# Fitting a nanobody to a mixed polar and hydrophobic site on Fyn

This site on the human tyrosine-protein kinase Fyn spans a helix and nearby loops, with opposite charges close to exposed valines and prolines. A binder has to cover the hydrophobic surface without leaving polar groups stripped of water and short of partners.

Target: MGSSHHHHHHSSGLVPRGSHMEWYFGKLGRKDAERQLLSFGNPRGTFLIRESETTKGAYSLSIRDWDDMKGDHVKHYKIRKLDNGGYYITTRAQFETLQQLVQHYSERAAGLCCRLVVPCHK

Starting nanobody: EVQLVESGGGVVQPGGSLRLSCVASRITVSTRVMAWYRQTPGNQRDWLATIFTSGSTRYADSVKGRFTVSRDNAKNTVYLQMNSLRPEDTALYYCRDIIGSYWGQGTLVTVSS

The two are predicted to dock like this:
Amino acid sequence: MGSSHHHHHHSSGLVPRGSHMEWYFGKLGRKDAERQLLSFGNPRGTFLIRESETTKGAYSLSIRDWDDMKGDHVKHYKIRKLDNGGYYITTRAQFETLQQLVQHYSERAAGLCCRLVVPCHK
Amino acid sequence: EVQLVESGGGVVQPGGSLRLSCVASRITVSTRVMAWYRQTPGNQRDWLATIFTSGSTRYADSVKGRFTVSRDNAKNTVYLQMNSLRPEDTALYYCRDIIGSYWGQGTLVTVSS
Repeated sequence: MGSSHHHHHHSSGLVPRGSHMEWYFGKLGRKDAERQLLSFGNPRGTFLIRESETTKGAYSLSIRDWDDMKGDHVKHYKIRKLDNGGYYITTRAQFETLQQLVQHYSERAAGLCCRLVVPCHK
Repeated sequence: EVQLVESGGGVVQPGGSLRLSCVASRITVSTRVMAWYRQTPGNQRDWLATIFTSGSTRYADSVKGRFTVSRDNAKNTVYLQMNSLRPEDTALYYCRDIIGSYWGQGTLVTVSS
């Protein structure tokens, strides 16, 4: 479980039709995501979803966090795709869409570094 | 189509109060993560407050203790109560459905003597 080499690029439900997932940044690299998330004014829990640099068909959830030891920093979580078209970070919580995944982790951290609070500005 | 309509903006003296409203259509606010933002000319929209489906809330440091986000589910409306207003609170205020990526048109708040 948690395979990083899933190959799924045929999904009409990946991104909502026509409207815009302002939290979805597409082909943004890990270091660029960190730079954007660490920009002034982004609170703890600022997030974005991007394509994984290392695993085709997978995504990354990148979150700005803060703690006393590290200060401001960014955590990255791989979002894996199921053969049936769904998504997960951990197999205990699986979602049909990225929107549902974002909704879930906005309501609770559930093992992530913190709750998702606001999308990163583009 | 989802619509968010803000109202309640206006001109107020420093130290004053205003309550903004955001009436939603085609979504149910109690099932959405709703937020307030503001924007000054030439700048990005700044996050102010979020109300989660549970009713829990989070605030930007700049407004903690002065602003309160709430909702009335029967009216499908989200509120921003703004107290102890300062000239730097002058901005266009927006309501947002965070997950669905929908914004209202904004309501203008001007704080001036």

All structures were computed, so every binding effect is a prediction rather than a measurement. Numbering is sequential along each chain, not an antibody scheme. Mutated residues are always the nanobody's and their contact partners are Fyn's. The parent is the best design so far.

## Trial 1: Arg96 to Met, Ile99 to Met

In CDR3, Arg96 formed a salt bridge with Fyn's Glu22 and touched Pro119. Ile99 made a backbone hydrogen bond to Trp23 and lay against the helix at Gln99, Val102 and Gln103. The variant showed greatly reduced predicted binding. It had no reliable pose, and neither methionine could be blamed alone.

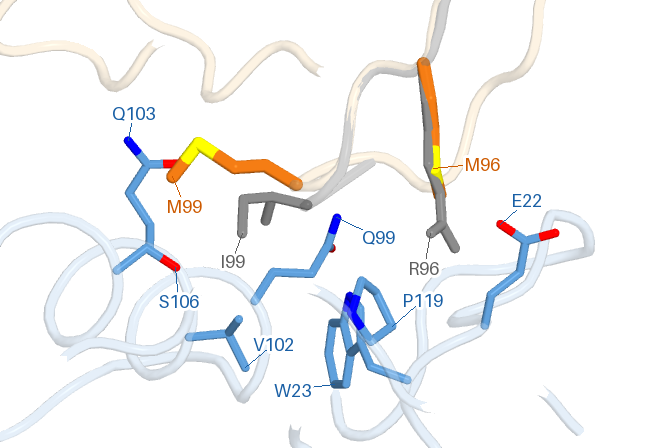
Arg96 to Met and Ile99 to Met overlaid on the parent's pose, with old side chains gray, new ones orange and Fyn residues, including Glu22, Trp23 and Val102, blue. In every panel, a dashed line is a polar contact in that particular model; the text goes by what most predictions agree on, which may be fewer bonds.

## Trial 2: Thr53 to Ile, Arg58 to Lys, Arg96 to Lys

In CDR2, Thr53 hydrogen-bonded to Glu107 and Arg58 sat near the like-charged Arg115, while Arg96 paired with Glu22. Owing to these mutations, the modelled complex weakened sharply. No dependable pose emerged, though losing the threonine hydroxyl may have contributed.

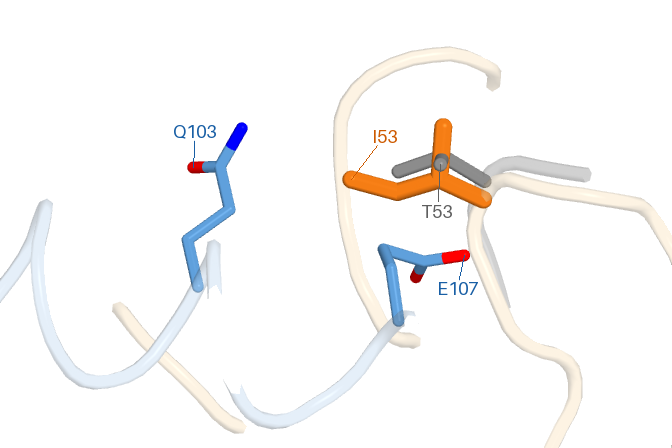
Thr53 to Ile beside Fyn's Gln103 and Glu107.

## Trial 3: Arg58 to Lys, Arg96 to Tyr

These arginines faced Arg115 and Glu22, respectively. The prediction was that the variant would lose much of its affinity. Its placement was uncertain, so a poor fit for the bulky tyrosine was only a guess.

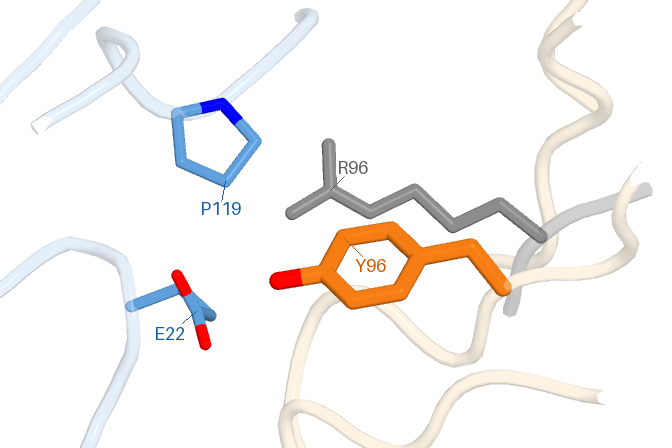
Arg96 to Tyr near Fyn's Glu22 and Pro119.

## Trial 4: Ser54 to Ala, Ile98 to Ala

Ser54 grazed Glu107, and Ile98 rested on Pro119. The variant was predicted to bind far worse. No clear pose was found, but alanine plausibly left the proline poorly covered.

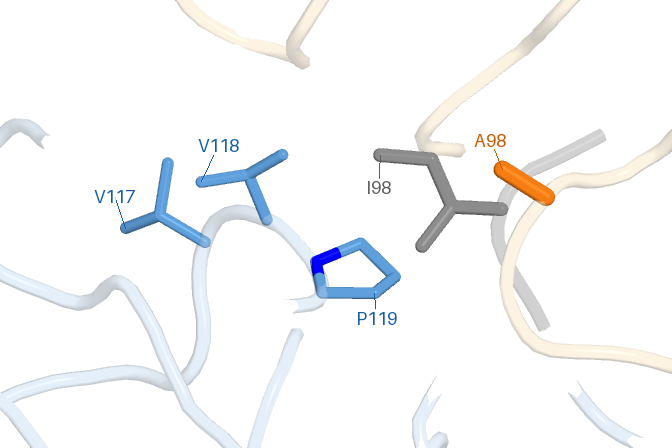
Ile98 to Ala beside Fyn's Val117, Val118 and Pro119.

## Trial 5: Thr53 to Arg, Gly100 to Met

Thr53 bonded to Glu107, while Gly100 only brushed Gln99. These mutations yielded a much looser predicted binder. Arginine beside glutamate looks attractive on paper, but there was no trustworthy structure in which to check the pairing.

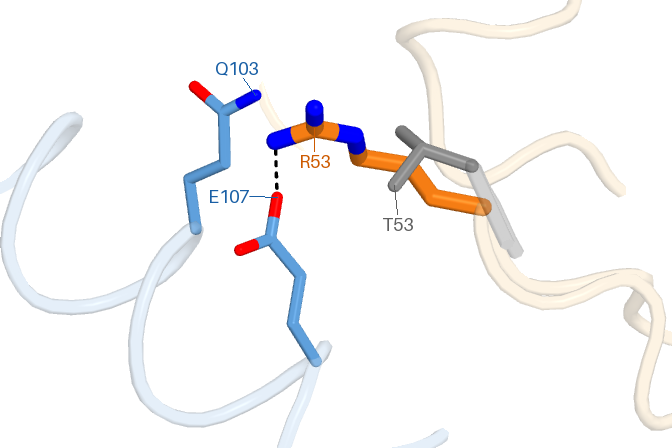
Thr53 to Arg near Fyn's Gln103 and Glu107.

## Trial 6: Ile98 to Met, Tyr102 to Lys

Ile98 covered Pro119, and Tyr102 had no lasting contact with Fyn. Once both were mutated, the computed interaction was severely undermined. The pose was unresolved. Flexible methionine may have packed less well, or lysine may have disturbed CDR3.

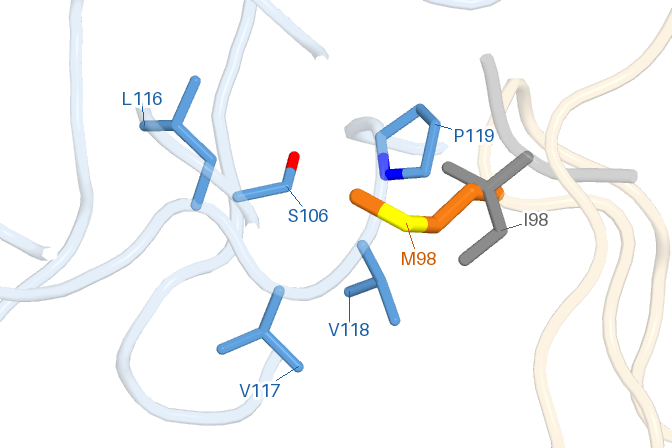
Ile98 to Met with Fyn's Ser106 and Leu116 through Pro119.

## Trial 7: Val33 to Asn, Ile99 to Val

Val33 in CDR1 lightly touched Ser106 and Glu107, and Ile99 lay between Trp23 and the helix. The variant showed much weaker predicted binding. It lacked a reliable pose, perhaps because polar asparagine was costly to bury, though that mutation was not tested alone. The starting design remained the parent.

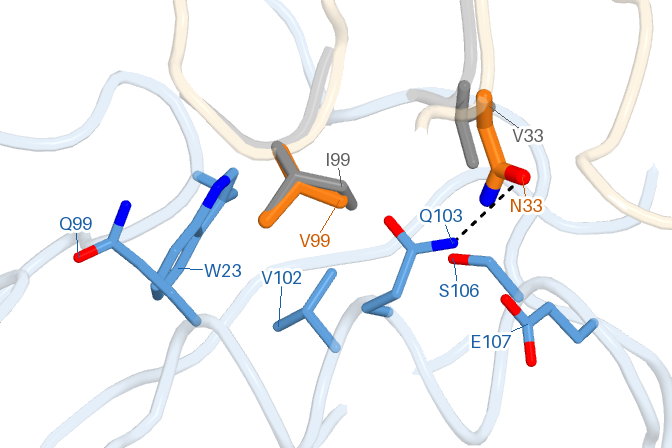
Val33 to Asn and Ile99 to Val near Fyn's Trp23, Val102, Ser106 and Glu107.

## Trial 8: Thr31 to Gln, Ser56 to Asp, Arg96 to His

Thr31 in CDR1 skimmed Gln103, Ser56 in CDR2 hydrogen-bonded to Arg115, and Arg96 paired with Glu22. Owing to these mutations, the predicted complex strengthened greatly, and all three were carried forward.

Gln31 made a backbone hydrogen bond to Gln103, and Asp56 formed a salt bridge with Arg115. His96 hardly reached Glu22, so the old bridge was dispensable in this combination. Elsewhere, the nanobody's Thr50 bonded to the backbone of Fyn's Val117, its Phe52 packed against that valine, and its Ile98 gained a backbone bond to Trp23. The new charge pair and a smaller residue at 96 may together have let the nanobody settle closer.

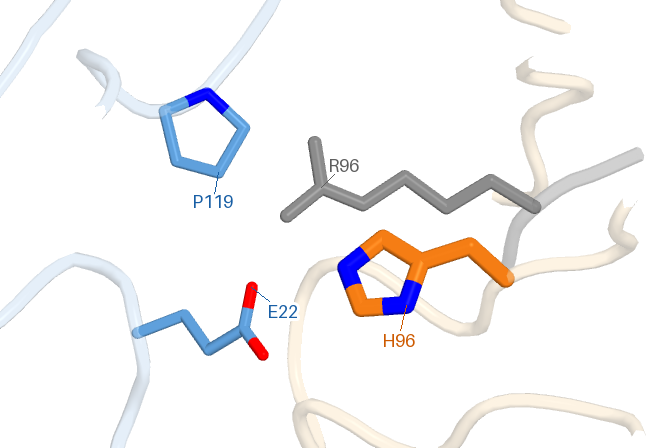
Arg96 to His beside Fyn's Glu22 and Pro119.

## Trial 9: Gln31 to Ser, Thr53 to Arg, Arg58 to His

Gln31 bonded to Gln103, Thr53 held Glu107 through side-chain and backbone hydrogen bonds, and Arg58 lay on Val117 near Arg115. The variant was predicted to bind worse. Ser31 lost its bond, and Arg53 kept only the backbone bond and packing. His58 stayed on Val117 without the charge repulsion, which apparently did not make up for those losses.

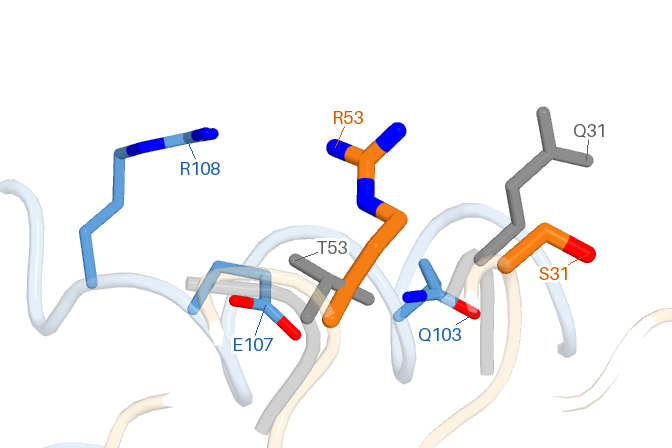
Gln31 to Ser and Thr53 to Arg near Fyn's Gln103, Glu107 and Arg108.

## Trial 10: Asp56 to Ser, Arg58 to His, Gly100 to Glu

Asp56 paired with Arg115, Arg58 touched Val117, and Gly100 grazed Met21. Applied to the parent, these mutations yielded a far looser modelled binder. Ser56 offered Arg115 just a hydrogen bond, His58 retained Val117, and Glu100 found only glancing contacts. The nanobody's Thr50 also lost its bond. Removing the salt bridge was a likely contributor.

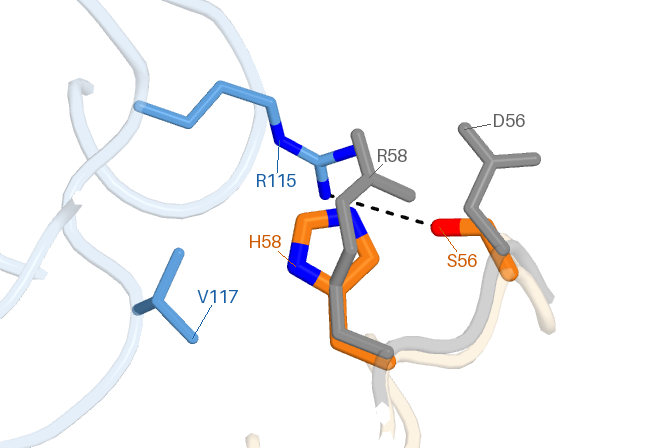
Asp56 to Ser and Arg58 to His by Fyn's Arg115 and Val117.

## Trial 11: Ile99 to Val, Gly100 to Trp

Ile99 engaged Trp23 and the helix, whereas Gly100 scarcely met Fyn. Once these mutations were made, the predicted interaction was strengthened, and the variant became the parent.

Val99 kept isoleucine's contacts, Trp100 packed against Fyn's Gln99, and the nanobody's Phe52 now reached Glu107. The broad indole ring probably supplied surface that glycine could not. Valine's acceptance here also cast suspicion on Asn33 in trial 7, although the parents differed.

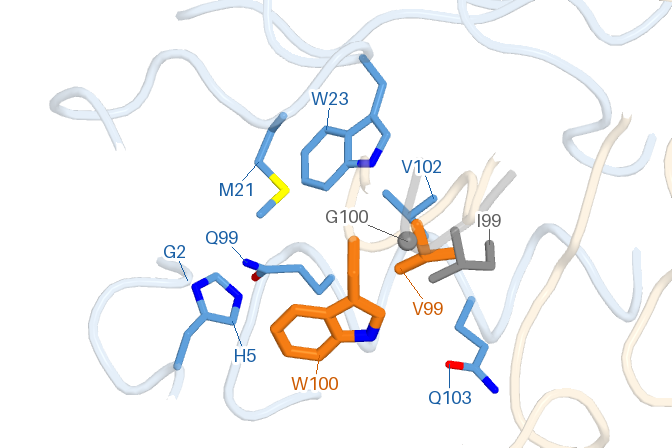
Ile99 to Val and Gly100 to Trp with Fyn's Met21, Trp23, Gln99, Val102 and Gln103.

## Trial 12: Asp56 to Asn, Arg58 to His, Ser101 to Asn

Asp56 and Arg58 faced Arg115 and Val117. Ser101 nestled against Met21 and Glu22, bonding to the latter's backbone. The variant was expected to bind far worse than the parent. No convincing pose remained; neutralizing position 56 and crowding position 101 were both possible causes.

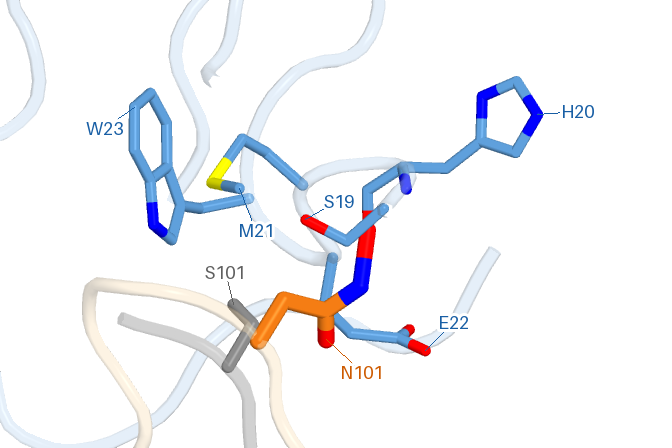
Ser101 to Asn along Fyn's Ser19 through Trp23.

## Trial 13: Ser54 to Val, Asp56 to Gly

Ser54 sat at the fringe of Glu107 and Arg115, and Asp56 bridged to Arg115. The variant showed sharply reduced computed binding. Val54 stayed peripheral and Gly56 lost touch with Fyn. The nanobody's Phe52 and Thr53 each gave up a contact with Glu107, while its Arg58 left Arg115 and bonded to the backbone of Fyn's Arg44. This suggested that the salt bridge had helped position CDR2.

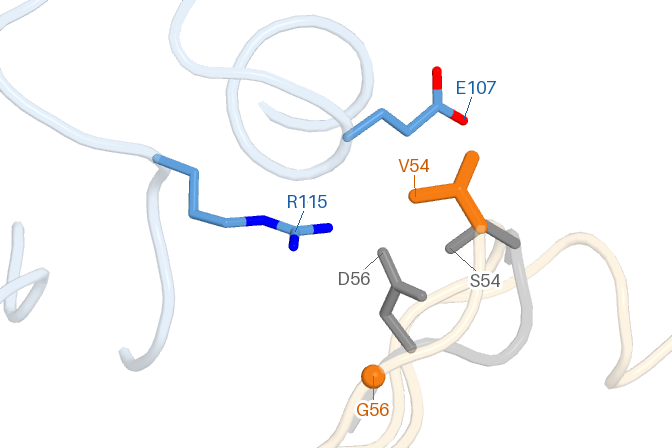
Ser54 to Val and Asp56 to Gly near Fyn's Glu107 and Arg115.

## Trial 14: Phe52 to Gly, Ser54 to Glu, Asp56 to Gln

Phe52 lay across Ser106, Glu107, Arg115 and Val117, near the peripheral Ser54 and the Asp56 salt bridge. Owing to these mutations, the modelled complex weakened greatly. Glu54 gained a bridge to Arg108, but Gly52 made no steady contact and Gln56 only faint ones. The nanobody also lost hydrogen bonds at Thr50, Thr53 and Ile98. A new ion pair at the edge seemingly could not replace both ring and aspartate.

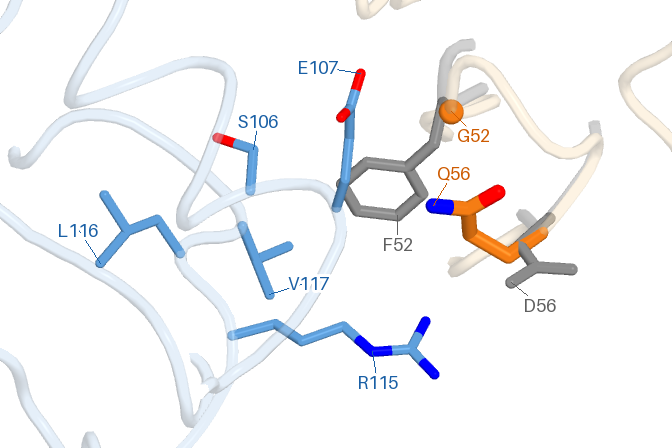
Phe52 to Gly and Asp56 to Gln with Fyn's Ser106, Glu107, Arg115 and Val117.

## Trial 15: Thr53 to Arg, Trp100 to Glu

Thr53 hydrogen-bonded to Glu107, and Trp100 leaned on Gln99. The variant was predicted to lose affinity. Arg53 did form a salt bridge with Glu107, but in place of threonine's hydrogen bonds, and Glu100 still touched Gln99. The nanobody's Gln44 gained a bond to Lys122, while its Gln31 lost the Gln103 bond and its Val99 left Val102. The interface may have shifted to accommodate the new charges.

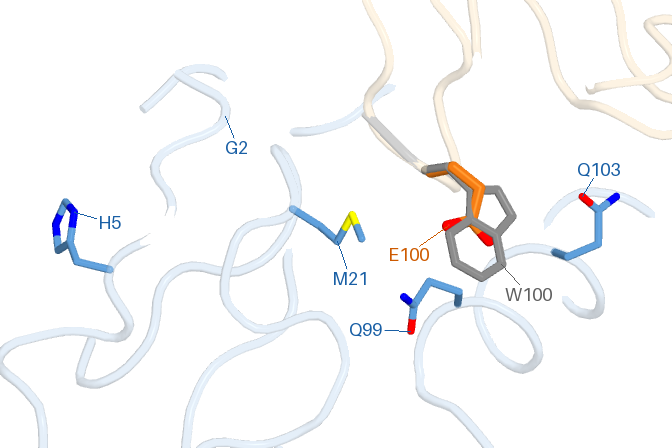
Trp100 to Glu near Fyn's Met21, Gln99 and Gln103.

## Trial 16: Ile98 to Lys, Ser101 to Ala, Tyr102 to Gln

Ile98 contacted Trp23 and Pro119, Ser101 bonded to Glu22, and Tyr102 had no regular partner. Once these mutations were made, the predicted interaction was badly undermined. The pose was uncertain, but a charge against proline and a missing serine hydroxyl were plausible penalties.

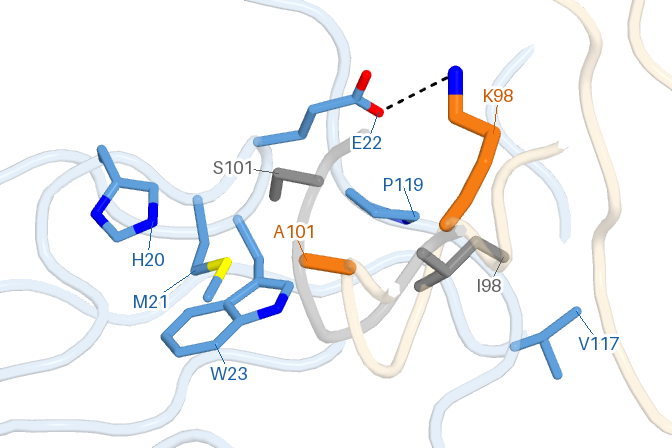
Ile98 to Lys and Ser101 to Ala by Fyn's Glu22, Trp23 and Pro119.

## Trial 17: Ile98 to Val, Ser101 to Thr

Ile98 sat on Pro119, and Ser101 against Met21 and Glu22. The variant was predicted to bind about as well as the parent, which was retained. Val98 still covered the proline and Thr101 kept serine's contacts, although the nanobody's hydrogen bonds at positions 50 and 98 disappeared. Conserving a branched hydrophobe and a hydroxyl apparently sufficed.

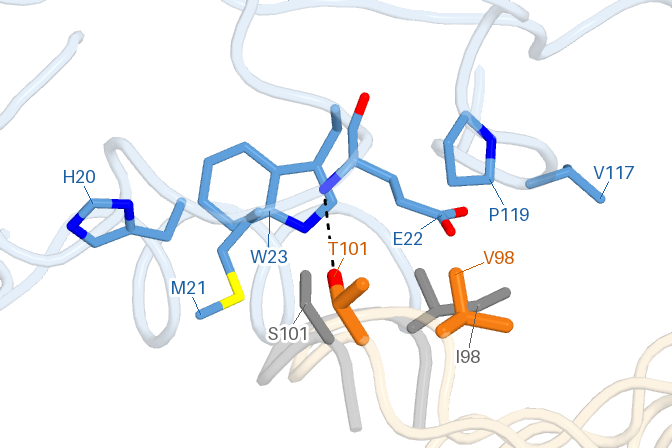
Ile98 to Val and Ser101 to Thr by Fyn's Met21, Glu22, Trp23 and Pro119.

## Trial 18: Phe52 to Gln, Ile98 to Leu

Phe52 spanned the helix end, Arg115 and Val117, while Ile98 engaged Trp23 and Pro119. These mutations yielded a looser predicted binder. Gln52 hydrogen-bonded to Arg115 and the Ser106 backbone, and Leu98 kept Pro119 but lost the Trp23 bond. The nanobody's Thr50 and Arg58 both let go of Val117. Polar bonds probably repaid only part of the ring's packing, though leucine may have shared the cost.

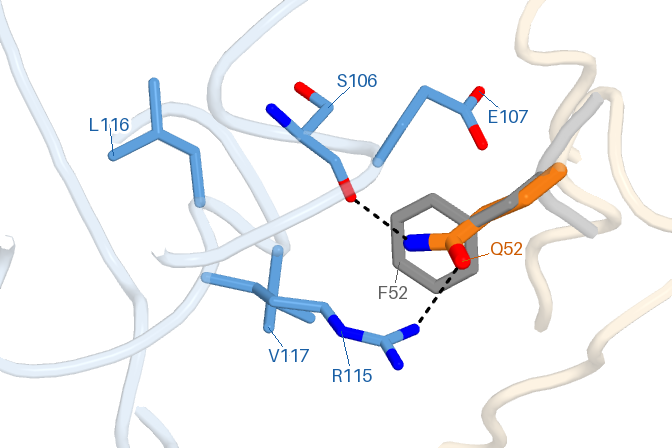
Phe52 to Gln among Fyn's Ser106, Glu107, Arg115 and Val117.

## The resulting design and what Fyn wants

The best design came from trial 11 and carried Thr31 to Gln, Ser56 to Asp, Arg96 to His, Ile99 to Val and Gly100 to Trp. It was predicted to bind far better than the start, with a confidently modelled interface.

Final nanobody: EVQLVESGGGVVQPGGSLRLSCVASRITVSQRVMAWYRQTPGNQRDWLATIFTSGDTRYADSVKGRFTVSRDNAKNTVYLQMNSLRPEDTALYYCHDIVWSYWGQGTLVTVSS

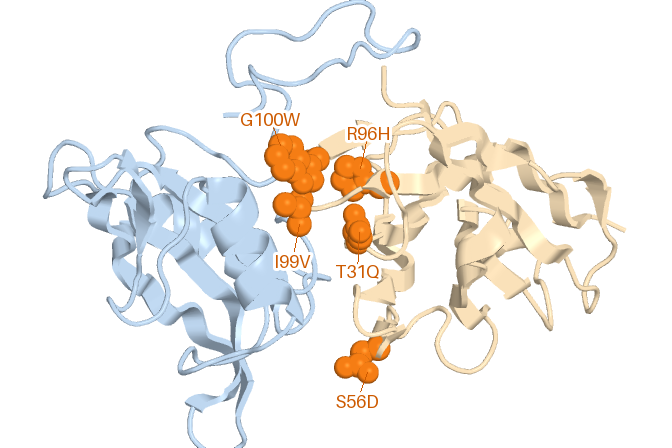
The whole complex, with Fyn pale blue, the nanobody pale orange and side chains that differ from the start as orange spheres.

In the nanobody's CDR2, the predictions favored an aromatic ring at 52, threonine at 53 for Fyn's Glu107 and aspartate at 56 for Arg115. In CDR3, they favored isoleucine or valine at 98 and 99, against Pro119 and the helix, tryptophan at 100 over Gln99, and a small hydroxyl side chain at 101 for the Glu22 backbone. The nanobody's Gln31 and His96 belonged to the favored combination, and its framework Gln44, Trp47 and Trp103 added contacts that were never tested by mutation.

Because mutations always came in groups, these preferences remained inferences. The predictions went against designs that removed the acid at 56 or the ring at 52, put arginine at 53, or placed a tiny or charged residue at 98. New salt bridges did not rescue variants that gave up existing packing and hydrogen bonds.